The target was a LIM zinc-binding domain-containing protein from Nitrospirota, possibly a single domain of it, and the binder was a nanobody (VHH).

Target sequence: MKSCYFCQETEELEDWVHPETGLRLFFCGDCFRTIVGVCAECGNILSRLDPIGVNEEGKRICYKCSAAHDMAEDDI

Starting nanobody: EVQLVESGGGLVQAGESLRLSCAASGSISGFRLMGWYRQPPGKQREGVAAINKYGFRLYAESVKGRFAISKANAKNTVYLQMNSLRPEDTAVYYCKVLLKGSSYWGQGTQVTVSS

Folding the sequences together gives this model.
């Protein structure tokens, strides 16, 4: 049975193709409207309801990738 | 350039399991996304499963609950555990990795599931 990737709702699902992997996922209408893209560094799905960072190229990244930059040592 | 070698394919009967391996020529810890794709006979290649560098996993609905993707960074290898196999899972299975700005495919391994 198809279910919303974020909240497990089973009715009135929108399909969404992950732009980098090509995998087809399903979202309820409410969750579908929160999608703003995928993380430029790891490909995780970005929701406007979660913290979103920006990398050095100005592209959106997920919270986990943003935290990894903060924890990175003096690699440069 | 990254080279990928798939293994573990074969002929099995419906309901059985197989584990596919994809060995990379370099470290996989920096790969953004790693995934398995399949091309059934006479059909277009389709996505099966993907895992990102943090271990987040995506599955096609047709395999969810039956297949499990994983990786072992120390072995530079990505795995696909395929349980409860069905004849419609018959396909050539390909490993794909995505780095920043580029992607690489393996040459594929045949999986055939007889009824």
């Amino acid at each position: 049975m198809k279910s919303c990737y974020f909240c497990q709702e089973t009715e009135e699902l929108e399909d969404w193709v992950h732009p980098e992997t090509g995998l087809r996922l399903f979202f309820c209408g409410d969750c579908f409207r929160t999608i703003v893209g995928v993380c430029a560094e790891c490909g995780n799905i970005l929701s406007r309801l979660d913290p979103i960072g920006v990398n050095e190229e100005g592209k959106r990244i997920c919270y986990k990738c943003s935290a990894a930059h903060d924890m990175a040592e003096d690699d440069i | 350039e990254v080279q990928l070698v798939e293994s573990g394919g074969g002929l099995v009967q419906a309901g059985e399991s197989l584990r596919l391996s994809c060995a990379a020529s370099g470290s996989i810890s920096g790969f953004r996304l790693m995934g398995w794709y399949r091309q059934p006979p006479g059909k277009q290649r389709e996505g099966v499963a993907a895992i990102n560098k943090y271990g987040f996993r995506l599955y096609a609905e047709s395999v969810k609950g039956r297949f499990a993707i994983s990786k072992a960074n120390a072995k530079n290898t990505v795995y696909l555990q395929m349980n409860s196999l069905r004849p419609e899972d018959t396909a050539v299975y390909y490993c794909k990795v995505l780095l920043k700005g580029s992607s690489y495919w393996g040459q594929g391994t045949q999986v055939t599931v007889s009824s």

The site on the target included strand residues such as His18, Leu25, Gly43 and Asn44, loop residues such as Tyr5, Glu20, Thr21 and Cys42, and the helical Lys64 and Cys65. Numbering runs sequentially along each chain, without an antibody scheme. All structures and outcomes here were computed, and no affinity was measured. Each mutant was compared with the baseline, the best design up to that point.

## Tyr54 to Thr

Swapping the binder's Tyr54 to Thr was predicted to destabilize the complex. This CDR2 tyrosine had rested against the target's Cys42, Lys64 and Cys65. The mutant could not be placed reliably, but a short, branched threonine probably covered less of that patch.

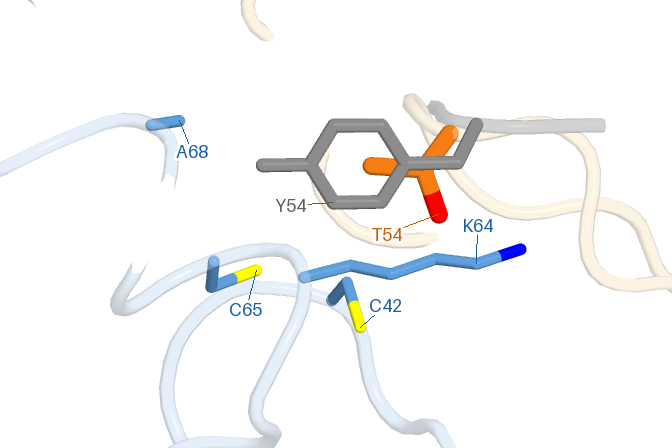
Tyr54 to Thr near target Cys42, Lys64 and Cys65, with the old side chain gray, the new one orange and target residues blue. These views use one predicted model apiece and draw its polar contacts as dashes; some don't hold up in repeat predictions, and the text doesn't count them.

## Tyr54 to Arg

Introduced into the baseline, Tyr54 to Arg produced a predicted loss in binding. Its binding geometry was uncertain. Arginine has ample reach, but it replaced a rigid ring with a flexible chain and may have brought positive charge too near the target's Lys64.

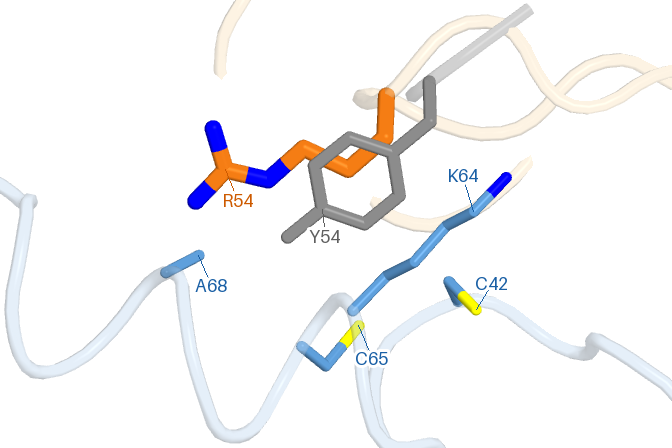
Tyr54 to Arg beside target Cys42, Lys64 and Cys65.

## Lys96 to Leu

The Lys96 to Leu mutant was a weaker predicted binder than the baseline. This CDR3 lysine had made no lasting contact with the target, and the mutant had no dependable placement, so contacts did not explain the decline.

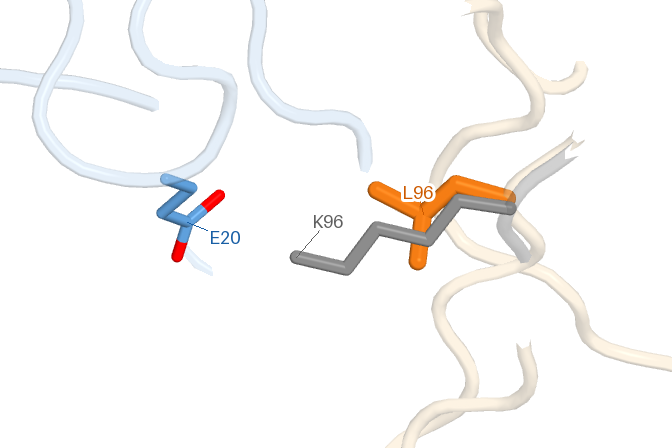
Lys96 to Leu, shown with target Glu20.

## Lys53 to Arg

Swapping Lys53 to Arg gave no real shift in predicted binding, and lysine stayed. It had leaned on the target's Cys42 from CDR2. Arginine is similarly long and positive, which may explain the tolerance, although the mutant's geometry remained unresolved.

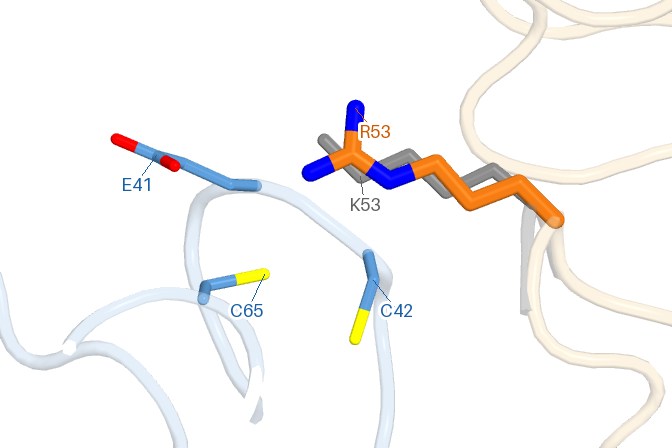
Lys53 to Arg near target Glu41, Cys42 and Cys65.

## Phe56 to Ile

For the modelled complex, Phe56 to Ile was unfavorable. The CDR2 phenylalanine had lain against the target's Asn44 and Lys64. No trustworthy arrangement emerged for the mutant; isoleucine perhaps gave up the flat ring while offering these polar neighbors nothing in return.

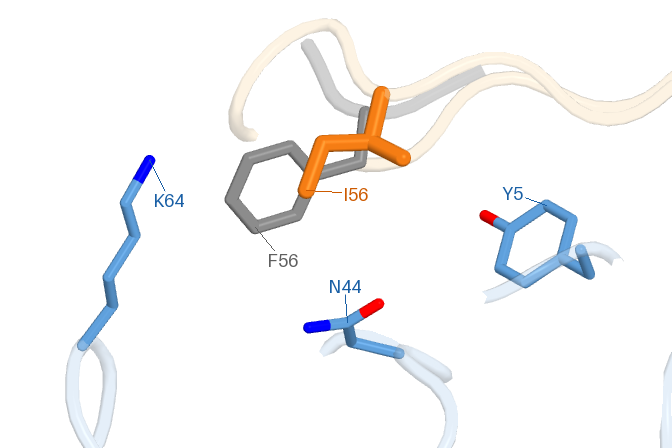
Phe56 to Ile near target Tyr5, Asn44 and Lys64.

## Asn52 to Thr and Leu58 to Val

The joint effect of Asn52 to Thr and Leu58 to Val on predicted binding was unfavorable. In CDR2, Asn52 had hydrogen-bonded to the backbone of the target's Cys42, while Leu58 nestled among its Tyr5, His18, Leu23 and Leu25. Both replacements may have been too short, but the mutant's placement was doubtful and neither swap could be blamed individually.

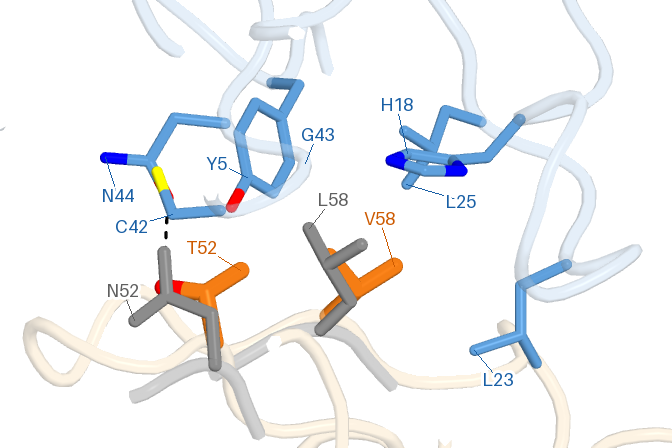
Asn52 to Thr and Leu58 to Val, with target Tyr5, His18, Leu23, Leu25, Cys42 and Asn44.

## Tyr54 to Met

Tyr54 to Met destabilized the modelled complex, and left the binder's position uncertain. Methionine is hydrophobic and uncharged, yet it fared poorly like threonine and arginine. That suggested the target's Cys42, Lys64 and Cys65 preferred the shape of a flat ring.

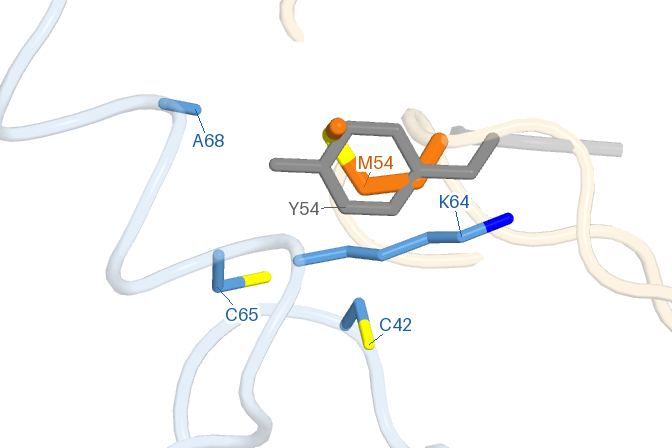
Tyr54 to Met beside target Cys42, Lys64 and Cys65.

## Tyr59 to Met

In the baseline, Tyr59 to Met produced no net change in predicted binding and was not kept. Both side chains only grazed the target's Leu23 and Leu25, so this CDR2 position apparently contributed little.

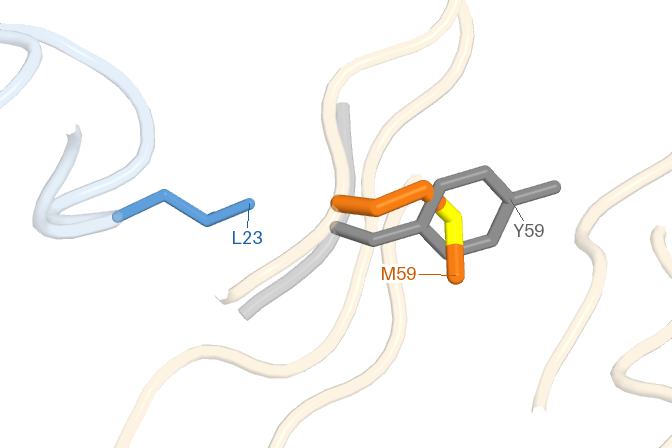
Tyr59 to Met near target Leu23.

## Arg32 to Leu and Tyr54 to Arg

The mutant combining Arg32 to Leu with Tyr54 to Arg was expected to bind more weakly than the baseline. Arg32, in CDR1, had formed a salt bridge with the target's Glu20, hydrogen-bonded to the Ala40 backbone and touched Glu41. Leucine can make neither polar interaction. However, the mutant's geometry was unreliable and Arg54 had already been unfavorable alone, so the cost of losing Arg32 remained unknown.

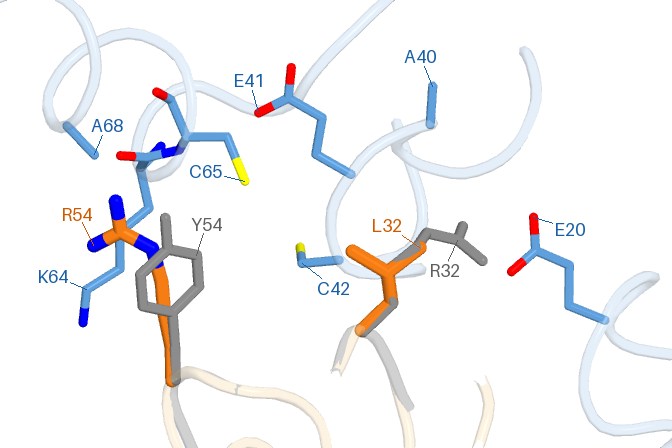
Arg32 to Leu and Tyr54 to Arg, laid onto the earlier design's pose, with target Glu20, Ala40, Cys42 and Lys64.

## Leu33 to Trp

Swapping Leu33 to Trp improved predicted binding, and this mutant became the baseline. The CDR1 leucine had touched the target's Glu20, Thr21 and Gly43. Tryptophan kept Thr21 and Gly43, reached His18 and hydrogen-bonded to Glu20. Its broad indole ring with an NH donor seemed to suit this partly polar surface. Elsewhere, the binder's Tyr37 met target Leu23, while its Asn52 and Lys53 stopped packing against Cys42.

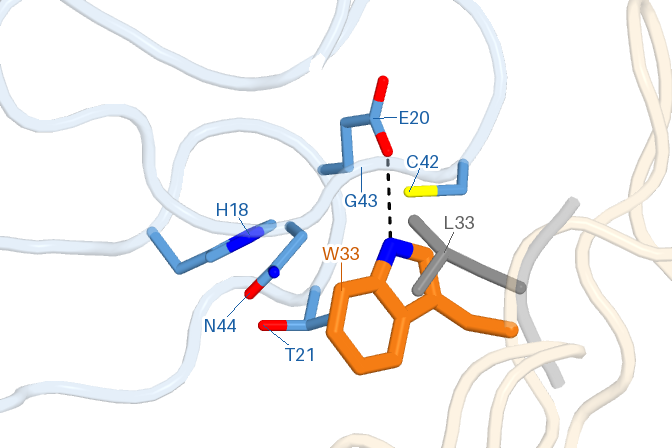
Leu33 to Trp among target His18, Glu20, Thr21 and Gly43.

## Trp33 to Gln

Trp33 to Gln was strongly unfavorable in the prediction, and no clear binding arrangement was found. Glutamine can donate a hydrogen bond, but presumably could not replace the ring that spanned the target's His18, Thr21 and Gly43.

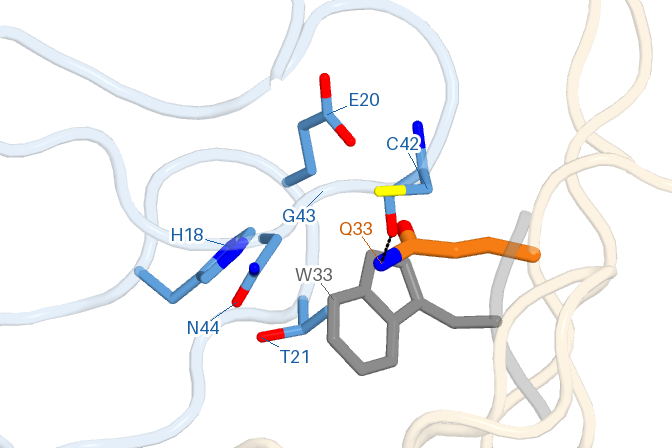
Trp33 to Gln among target His18, Glu20, Thr21 and Gly43.

## Trp33 to Tyr

The computed effect of Trp33 to Tyr on binding was unfavorable, though less so than glutamine. Tyrosine offers both a ring and a donor, but the ring is smaller and the donor sits elsewhere. With the mutant's placement unsettled, a need for tryptophan's particular shape was only an inference.

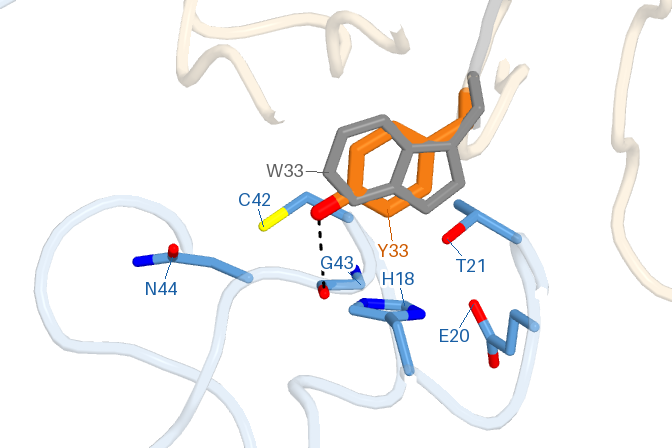
Tyr replacing Trp33 near target His18, Glu20, Thr21 and Gly43.

## Tyr54 to His

Tyr54 to His was predicted to stabilize the complex and was carried forward with Trp33. Histidine kept tyrosine's contacts with the target's Cys42, Lys64 and Cys65. The binder's Trp33 now also packed against Glu20, and its Lys53 regained Cys42. Unlike the earlier replacements here, histidine preserved a flat ring, and its smaller size may have let neighboring residues settle closer.

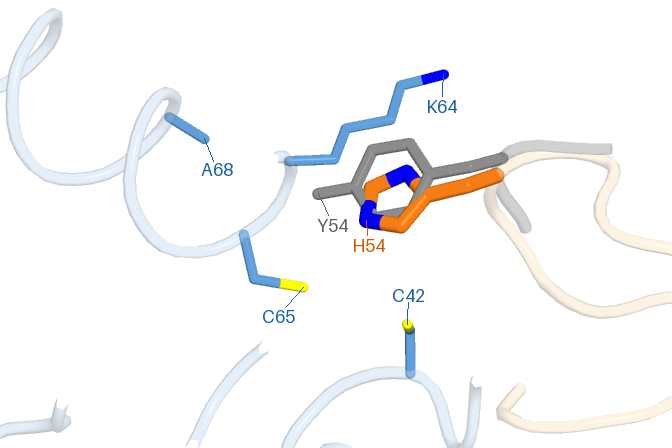
Tyr54 to His beside target Cys42, Lys64 and Cys65.

## Leu58 to Phe

Added to this baseline, Leu58 to Phe produced a loss in predicted binding. Leucine had been touching the target's Tyr5, His18 and Thr21; phenylalanine traded Thr21 for Leu25 and Ile45. The binder's Asn52 gained packing on Cys42, but Trp33 lost His18 and Gly43, and Arg32 lost a hydrogen bond to the Cys39 backbone. The larger ring apparently gained local contact at CDR1's expense.

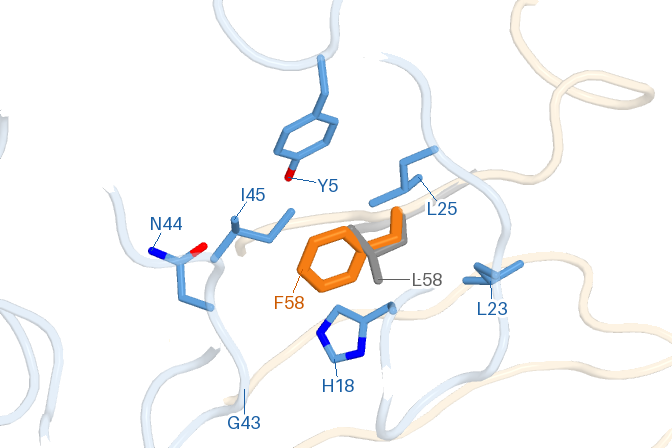
Leu58 to Phe among target Tyr5, His18, Leu25 and Ile45.

## Phe56 to Ser and Gly101 to Asp

The mutant with Phe56 to Ser and Gly101 to Asp was a much stronger predicted binder, and both swaps entered the baseline. Phenylalanine had only rested on the target's Asn44, whereas serine hydrogen-bonded to it. The binder's Asn52 also gained a hydrogen bond to Asn44, Leu58 reached Leu25, and Lys100 formed a salt bridge with target Glu57.

A small polar residue plausibly suited Asn44 better than phenylalanine or isoleucine. Position 101, in CDR3, held no stable target contact before or after, but aspartate could have acted through loop shape, so the credit belonged to the pair.

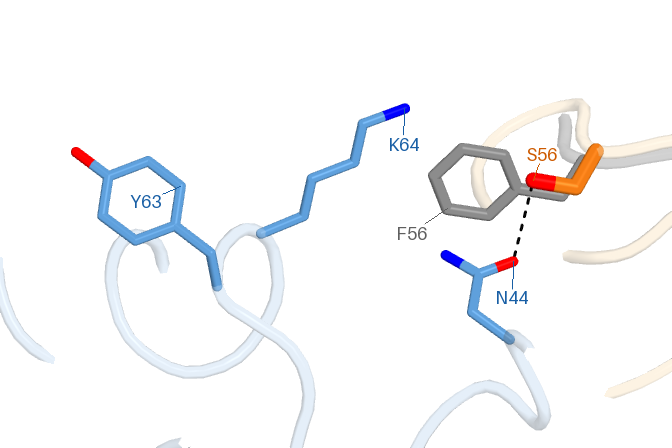
Phe56 to Ser near target Asn44, Tyr63 and Lys64.

## Leu58 to Phe, revisited

Swapping Leu58 to Phe in the updated baseline brought a steep decline in predicted binding. Phenylalanine kept the target's Tyr5, His18 and Leu25, and exchanged Thr21 for Ile45. Again the binder's Asn52 gained packing on Cys42 while Trp33 lost His18 and Gly43. The repeat suggested that two bulky rings could not comfortably share the space around His18.

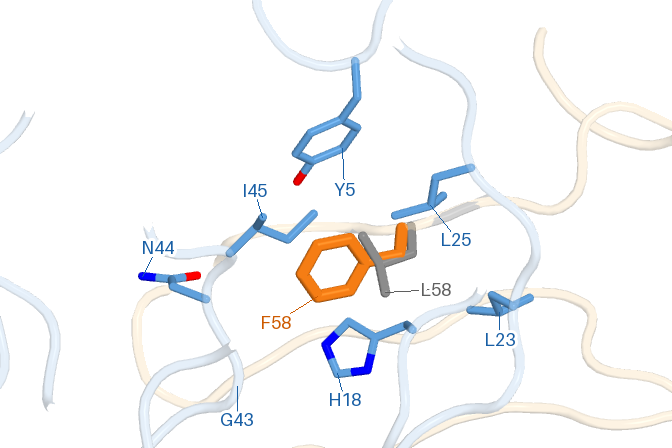
Leu58 to Phe, shown with target Tyr5, His18, Leu25, Gly43 and Ile45.

## Trp33 to Leu

Returning Trp33 to Leu was strongly unfavorable for the modelled complex. Leucine touched the target's Glu20 and Thr21, but lost His18, Gly43 and the hydrogen bond to Glu20. The binder's Arg57 and Lys64 lost hydrogen bonds to target Tyr5 and Ser3, respectively. Its Leu58 traded Thr21 for Leu23, and Asn52 gained packing on Cys42. Tryptophan thus seemed to help seat the wider interface.

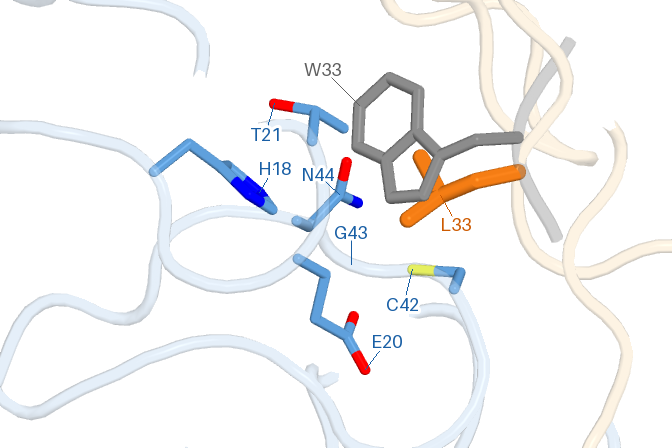
Trp33 to Leu among target His18, Glu20, Thr21 and Gly43.

## Arg57 to Thr

Arg57 to Thr had essentially no effect on predicted binding, and arginine was retained. This CDR2 residue hydrogen-bonded to the target's Tyr5 through its own backbone. Threonine did the same, which probably explained why the side chain mattered little.

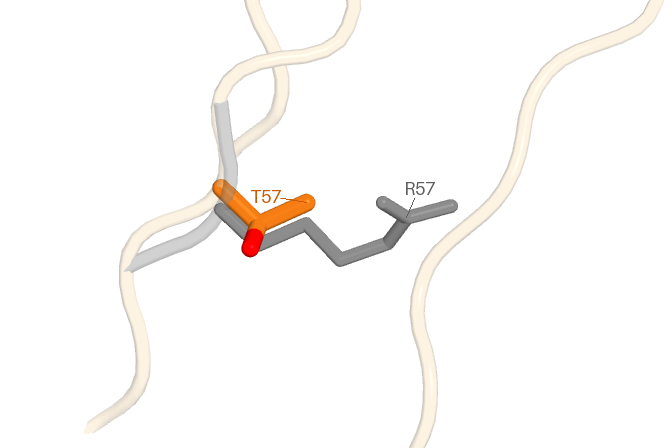
Arg57 to Thr, with no target residue close enough to be drawn.

## Asn52 to Leu

Asn52 to Leu was predicted to destabilize the complex. Asparagine had hydrogen-bonded to the target's Asn44 and Cys42 backbone, whereas leucine merely pressed against Asn44. The binder's Leu58 gained Leu23, but Trp33 lost His18 and Gly43, and Ala50 lost Thr21. The amide's hydrogen bonding probably mattered more than its bulk.

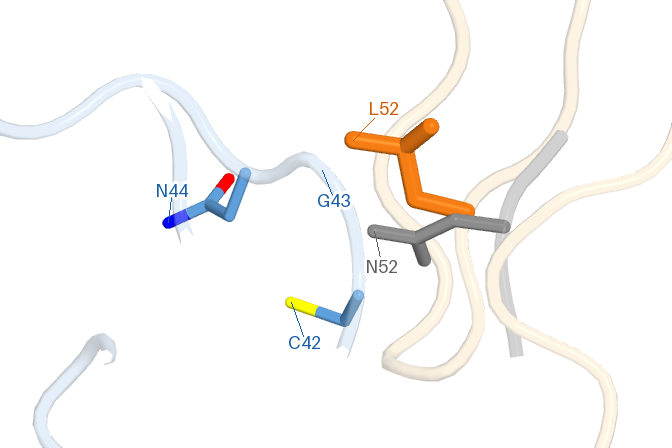
Asn52 to Leu near target Cys42, Gly43 and Asn44.

## What the predictions favored

The best design carried Leu33 to Trp, Tyr54 to His, Phe56 to Ser and Gly101 to Asp. It was predicted to bind far better than the start, with a confidently modelled interface.

Final nanobody: EVQLVESGGGLVQAGESLRLSCAASGSISGFRWMGWYRQPPGKQREGVAAINKHGSRLYAESVKGRFAISKANAKNTVYLQMNSLRPEDTAVYYCKVLLKDSSYWGQGTQVTVSS

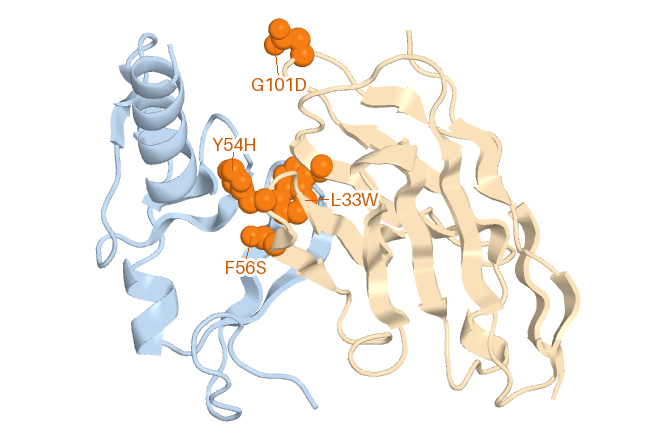
The final complex, with the target pale blue, the binder pale orange and side chains that differ from the start as orange spheres.

The predictions favored a binder built around CDR1 and CDR2. Position 33 called for tryptophan, covering the target's His18, Thr21 and Gly43 while hydrogen-bonding to Glu20. Position 54 suited a flat ring, preferably histidine, against target Cys42, Lys64 and Cys65. Position 58 suited a medium-sized leucine near target Tyr5, His18 and Leu25. The target's Asn44 appeared to want compact polar partners, Asn52 and Ser56, although serine was tested only alongside Asp101.

The binder's Arg32 and Lys100 supplied salt bridges to target Glu20 and Glu57, but neither was tested alone. Binder positions 53, 57 and 59 tolerated the swaps tried. The changes to avoid in the binder, by these predictions, were a smaller residue at 33, a side chain without a ring at 54, phenylalanine at 58, isoleucine at 56, and leucine at 52 or 96.